Nanobody substitutions at the surface of a DUF1659 protein

Our target is a DUF1659 domain-containing protein from Bacillales, possibly just one domain of the full protein.

Target sequence: MATIEFKSAIGRVHFDGGMTEEGKLIRKSKSYRHIAENVPADNLYTALNELASLSTLPFIGAEKVETSEVYD

The binder is a 122-residue nanobody, which starts as: QVQLQESGGGLVQPGGSLRLSCAASGFTNKDYILSWVRQAPGEGREWVSSIFERSRRTYYADSVKGRFTIARDNVKNTLYLLMDSLKSDDTAVYYCAKGSVLKDDINEYEYWGQGTQVTVSS

Predicted complex (target, then binder):
Amino acid sequence: MATIEFKSAIGRVHFDGGMTEEGKLIRKSKSYRHIAENVPADNLYTALNELASLSTLPFIGAEKVETSEVYD
Amino acid sequence: QVQLQESGGGLVQPGGSLRLSCAASGFTNKDYILSWVRQAPGEGREWVSSIFERSRRTYYADSVKGRFTIARDNVKNTLYLLMDSLKSDDTAVYYCAKGSVLKDDINEYEYWGQGTQVTVSS
Repeated sequence: MATIEFKSAIGRVHFDGGMTEEGKLIRKSKSYRHIAENVPADNLYTALNELASLSTLPFIGAEKVETSEVYD
Repeated sequence: QVQLQESGGGLVQPGGSLRLSCAASGFTNKDYILSWVRQAPGEGREWVSSIFERSRRTYYADSVKGRFTIARDNVKNTLYLLMDSLKSDDTAVYYCAKGSVLKDDINEYEYWGQGTQVTVSS
């Protein structure tokens, strides 16, 4: 019987670094490791938003990226 | 459900002005980019202007800077493109389109309107 097991999560914040002549965002990002599997969304967003406030670039969004192992 | 519908296109003389509208509704968050993209017959898509909803920052292609203005009215759920000093090279179908922070290249945008024709001729 196969198993999916949580291994890690990161929180990532994205900033507006401008746009190219072709209309592509020049994205600046920072990642923060060791995010707990069950962290409440409000708590995570508040923390990431506070960390984003340290930048002079406009904050434009955040994500949580989870990795799980699949094995048998 | 995301809905985008353009209007306001037409025939104008060089040097004229036109205002395009895009009814833009069905958005679930503020982490999006709204853009005007145009396409002349037989040409690829050309980015014109963008506005980031969260930051309200606006950007313009060099070919339209100083002549076009993008504006967003959240009360009316409408995106505008105010076009002044129109030239024959501005003739194209104009699309309003929606991207997101994670899909921020116009080639990756998921939502597009049907387009509105702008024709600039003497």

The site lies mostly on the target's strands. It offers nonpolar side chains such as Met19, Leu25 and Ile60, among charged ones such as Asp16, Lys24, Arg27 and Glu63. We number each chain sequentially, without an antibody scheme. All structures and binding effects here are computed, not measured, and may be mistaken. Each candidate makes one substitution in the working design, the best version so far.

We begin in CDR2 with F52V, which gives a far better predicted binder. The phenylalanine lies against target Met19, Leu25 and Ile60, whereas valine only grazes these and Asp16. Meanwhile, binder Ile33 reaches target Leu25, and binder Ser55 gains a hydrogen bond to target Asp16, although other contacts go, including a salt bridge from binder Asp105 to target Lys24. Perhaps the smaller side chain lets its neighbors settle more comfortably. Val52 joins the working design.

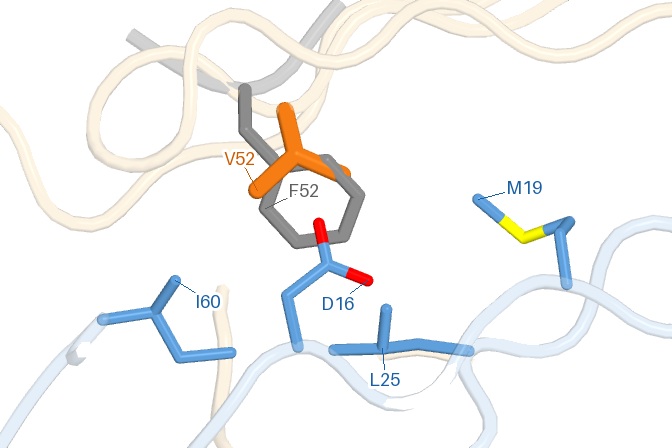
F52V, with the old side chain in gray, the new one in orange, and target Asp16, Met19, Leu25 and Ile60 in blue. In every panel, a dashed line is a polar contact in that particular model; the discussion ignores those that don't recur across predictions.

In CDR3, D104P leaves predicted binding about the same. The aspartate forms salt bridges with target Lys24 and Arg27 and a backbone hydrogen bond with Leu25, while proline simply rests against Lys24 and Leu25. Those polar bonds may bring little net benefit, as often happens when water competes for them. We keep Asp104.

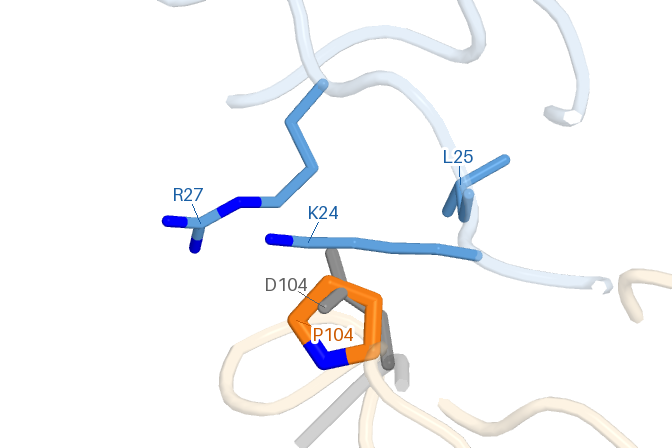
D104P beside target Lys24, Leu25 and Arg27.

With Y59T, in CDR2, the nanobody is expected to be a far weaker binder. Tyrosine lies across target Asp16, Gly18 and Met19 and hydrogen bonds to Asp16. Threonine is probably too short to do either job, but this candidate cannot be placed reliably on the target, so its contacts are unknown. Tyr59 stays.

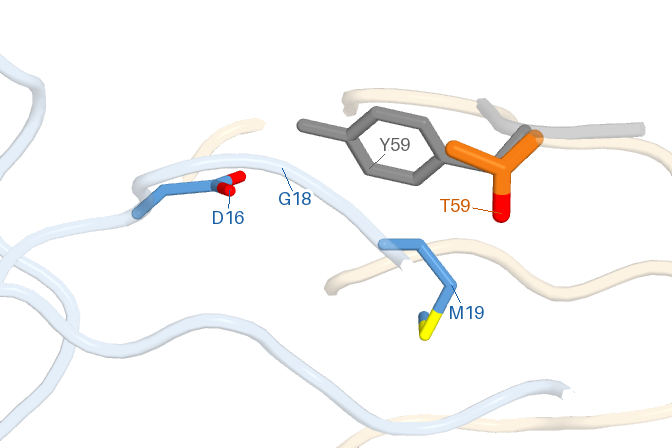
Y59T with target Asp16, Gly18 and Met19.

The CDR3 substitution Y109D is computed to be unfavorable. Tyrosine only brushes target Gly23, and aspartate makes no lasting contact. The cost may be indirect, since contacts shift in both directions elsewhere: binder Ile33 leaves target Leu25, for example, while binder Val101 reaches it. We retain the tyrosine.

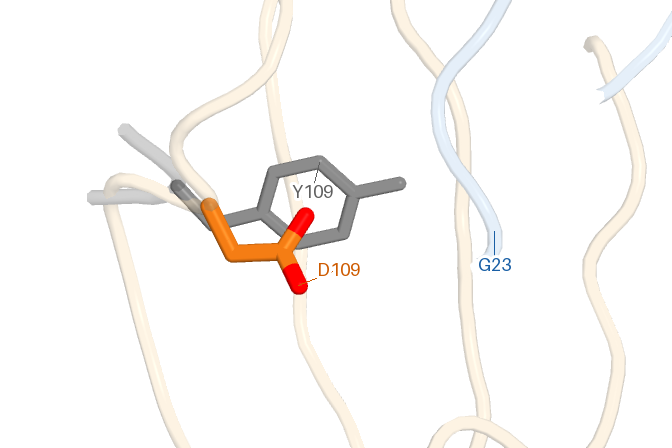
Y109D near target Gly23.

Next, S55H in CDR2 makes a poorer predicted binder. Serine and histidine both hydrogen bond to target Asp16 and touch Pro58. But look at the binder's nearby Arg57, which loses its salt bridge to Asp16 and its hydrogen bond to that residue's backbone. The larger ring may disturb this neighbor, outweighing gains elsewhere. Ser55 remains.

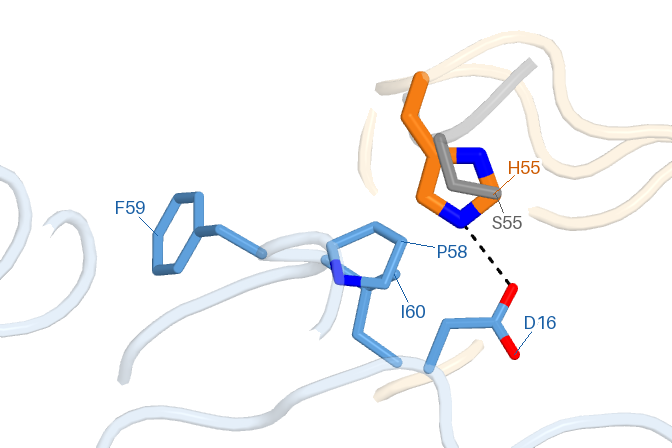
S55H with target Asp16, Pro58, Phe59 and Ile60.

L102Y, in CDR3, is computed to be favorable. Leucine touches target His14 and Glu63. Tyrosine keeps those contacts, extends over Gly61 and Ala62, and hydrogen bonds to the Ala62 backbone. A flat ring with a polar tip plausibly suits a strand whose small residues leave the backbone accessible. Although binder Asp104 loses its salt bridge to target Lys24, the working design now carries Tyr102 along with Val52.

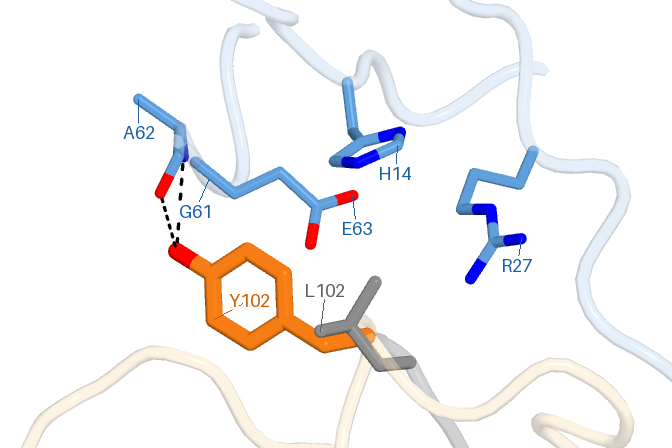
L102Y with target His14, Arg27, Gly61, Ala62 and Glu63.

Back in CDR2, the R54W candidate is expected to be a weaker binder. Both side chains lie against target Phe59 and Ile60, and tryptophan even adds a hydrogen bond to the Phe59 backbone. The contacts do not explain this result, and we stay with arginine.

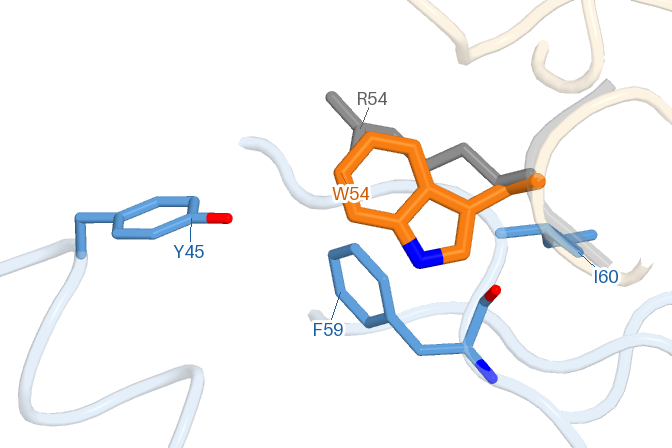
R54W beside target Tyr45, Phe59 and Ile60.

E110D is computed to be neutral. This shortens an acidic side chain in CDR3, and neither version holds a contact with the target, which probably accounts for the indifference. The working design is unchanged.

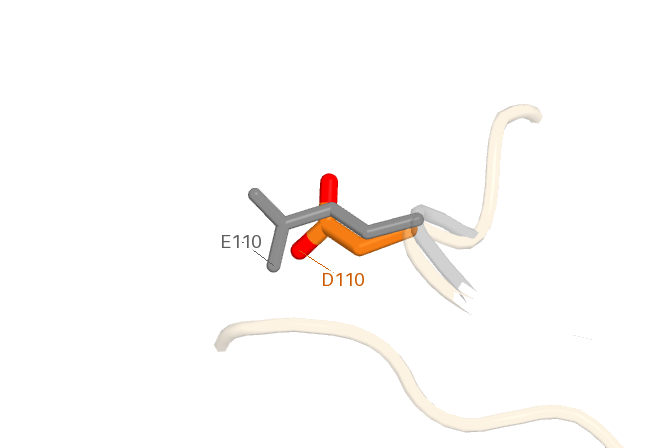
E110D, with no target residue near enough to draw.

Reversing a charge in CDR1 with D31K yields a poorer predicted binder. Aspartate sits just within reach of target Ile60 and Gly61, while lysine finds no stable partner, and binder Tyr102 no longer rests against target Ala62. The effect may pass through the neighboring loop, though the evidence is thin. We keep Asp31.

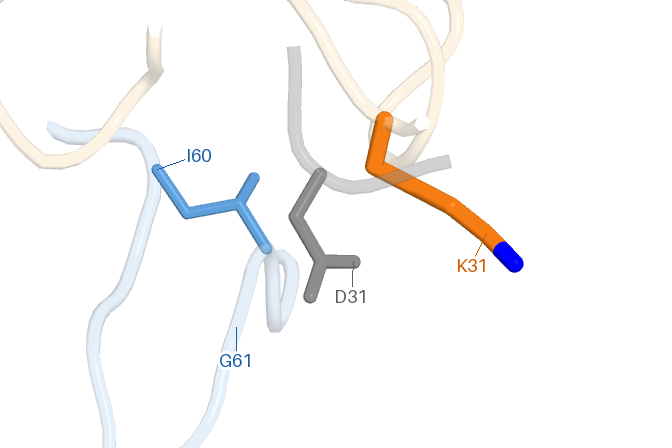
D31K near target Ile60 and Gly61.

I106M, in CDR3, gives a comparable predicted binder. Isoleucine contacts target Leu25 and Arg27. Methionine meets Lys24 instead, while binder Val101 picks up Leu25. This looks like an even exchange, and Ile106 stays.

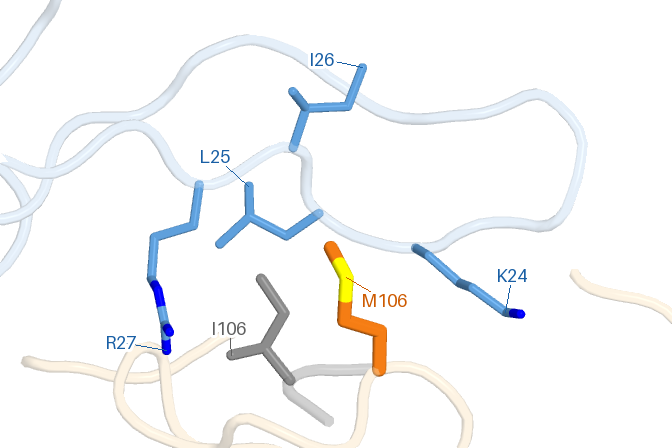
I106M with target Lys24, Leu25, Ile26 and Arg27, the old binder overlaid on the new pose.

One position along, N107D makes little difference to predicted binding. Asparagine touches target Lys24 and hydrogen bonds to the Leu25 backbone, and aspartate maintains neither interaction. These contacts appear dispensable, but with no gain we leave the asparagine in place.

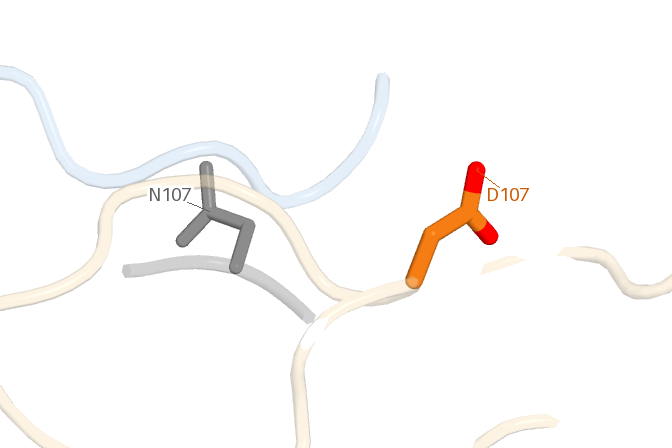
N107D, with the old binder overlaid on the new pose and no target residue close enough to show.

K103Q, also in CDR3, is computed to be neutral. Lysine and glutamine both hydrogen bond to target Arg27 through their backbone, so the side chain presumably matters little to that bond. Lys103 is retained.

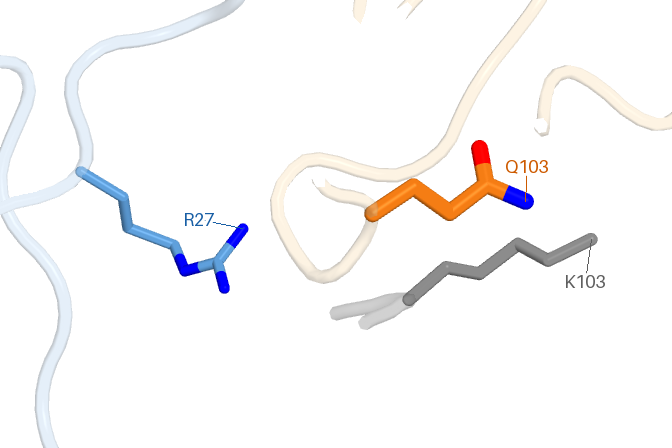
K103Q beside target Arg27.

The N107E candidate is expected to bind about as well as the working design. Like aspartate, glutamate gives up the asparagine's contacts with target Lys24 and Leu25. Even with its longer reach it forms no lasting salt bridge, and we do not carry it forward.

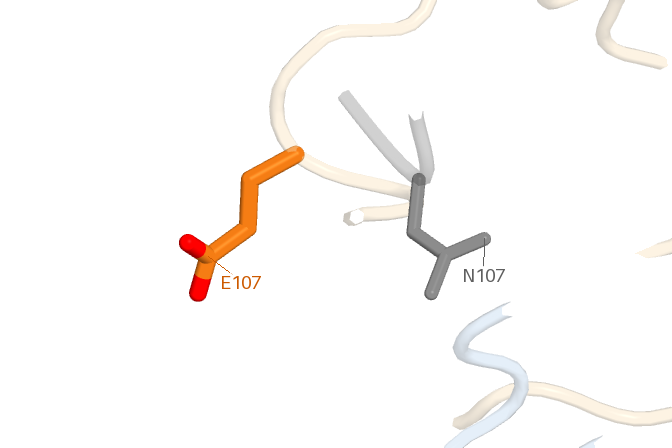
N107E, with the old binder superimposed on the new pose and no target residue within drawing range.

Y59R, in CDR2, is computed to be strongly unfavorable. Arginine still touches target Met19, but loses the tyrosine's contacts with Asp16 and Gly18, including the hydrogen bond. Taken with the threonine result, this suggests that neither length nor a hydroxyl is enough alone, and that the patch suits a ring that lies flat while presenting a hydroxyl to Asp16. We hold on to Tyr59.

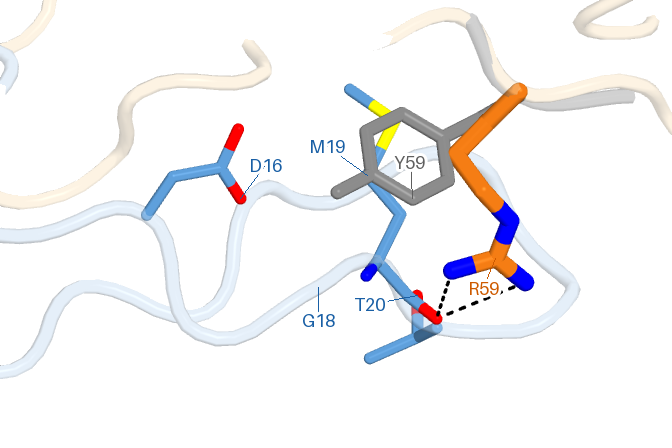
Y59R with target Asp16, Gly18, Met19 and Thr20.

Next door, T58S produces an equivalent predicted binder. Neither threonine nor serine engages the target consistently, so the lost methyl group seems unimportant. Thr58 remains.

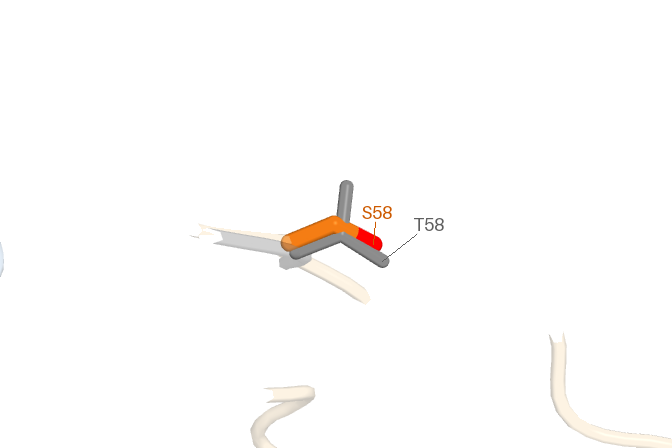
T58S, with no target residue close enough to appear.

In CDR3, V101R gives a poorer predicted binder. Arginine preserves the valine's contact with target Ile60 and its backbone hydrogen bond to Arg27, and it adds contact with Gly61 and a salt bridge to Glu63. However, binder Tyr102 comes away from target His14 and Gly61, and binder Arg54 from target Phe59. The long side chain may crowd its neighbors, costing more than the new polar bonds return. We keep valine.

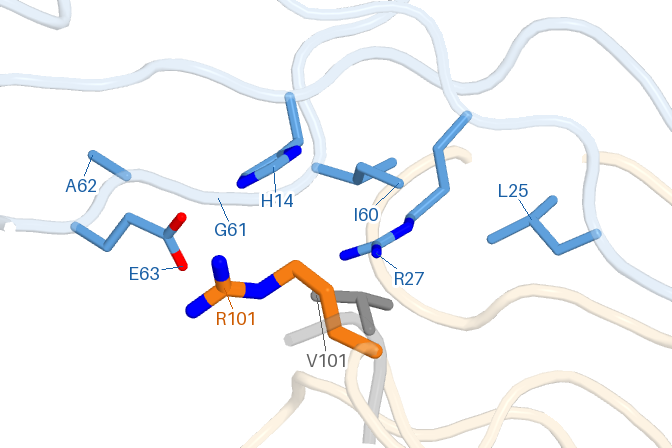
V101R among target His14, Leu25, Arg27, Ile60, Gly61, Ala62 and Glu63.

At the same position, V101I is computed to be neutral. Isoleucine retains the valine's contacts and adds target Leu25, and binder Asp104 regains its salt bridge to target Lys24. Binder Tyr102, though, loses its hold on target Gly61 and Ala62. The gains and losses may cancel, and Val101 stays.

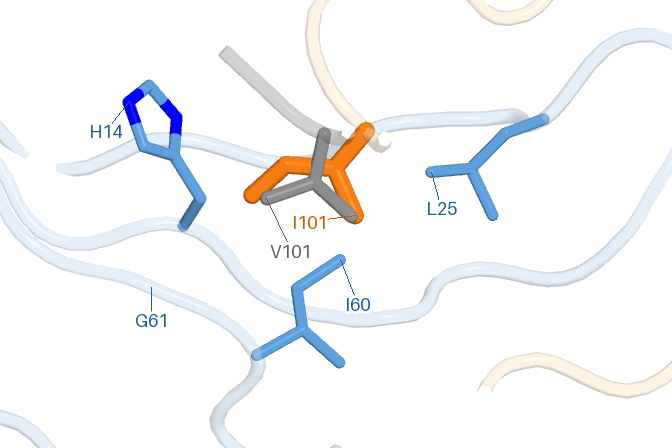
V101I with target His14, Leu25, Ile60 and Gly61.

With Y102N, the nanobody is expected to be a much weaker binder. Asparagine hydrogen bonds to target Arg27 but gives up the tyrosine's whole patch, His14 and Gly61 through Glu63. Tyrosine thus ranks above leucine, and asparagine far below tyrosine, which suggests that covering this surface is what counts. We retain Tyr102.

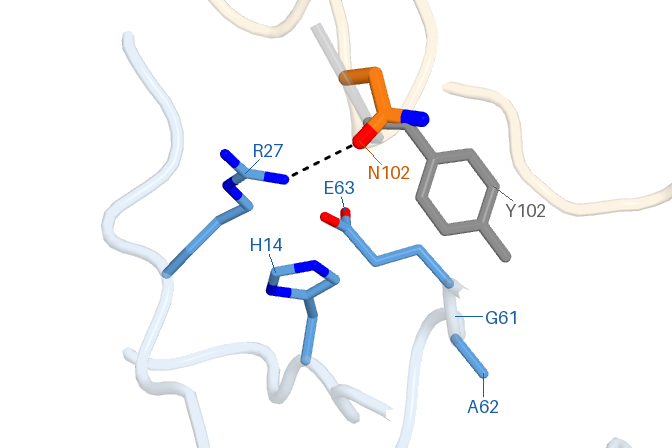
Y102N with target His14, Arg27, Gly61, Ala62 and Glu63.

The best design overall combines F52V and L102Y. It is a far better predicted binder than the start, and its interface is modelled with moderate confidence.

Its sequence is: QVQLQESGGGLVQPGGSLRLSCAASGFTNKDYILSWVRQAPGEGREWVSSIVERSRRTYYADSVKGRFTIARDNVKNTLYLLMDSLKSDDTAVYYCAKGSVYKDDINEYEYWGQGTQVTVSS

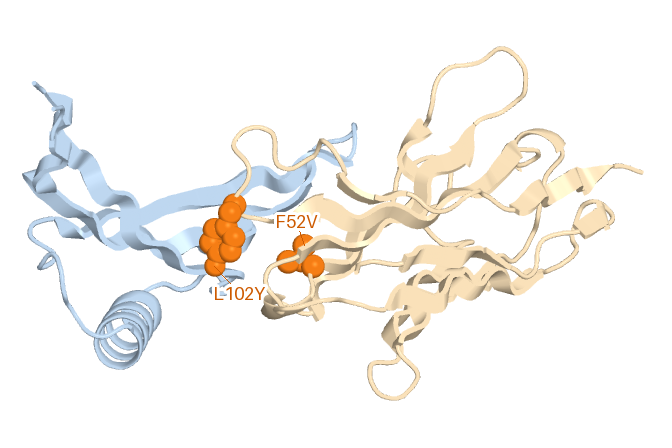
The whole final complex, with the target in pale blue, the binder in pale orange, and the side chains from F52V and L102Y as orange spheres.

So what does this target want? The predictions favor a tyrosine at binder position 59, lying over target Asp16, Gly18 and Met19, and another at 102, covering target His14 and Gly61 through Glu63. Each pairs a broad ring with a hydrogen bond. Around them, they favor modest side chains on the binder: valine at 52, serine at 55 beside target Asp16, and valine or isoleucine at 101 against target Ile60. Binder Trp47 and Arg57 also contact the target, but are never varied.

The substitutions tried at binder positions 58, 103, 104, 106, 107 and 110 make little predicted difference. The predictions argue against replacing either interface tyrosine, against bulk at 52 or 55, and against tryptophan at 54 or arginine at 101, even though these add bonds of their own. They also favor keeping binder Asp31 and Tyr109, however lightly these touch the target.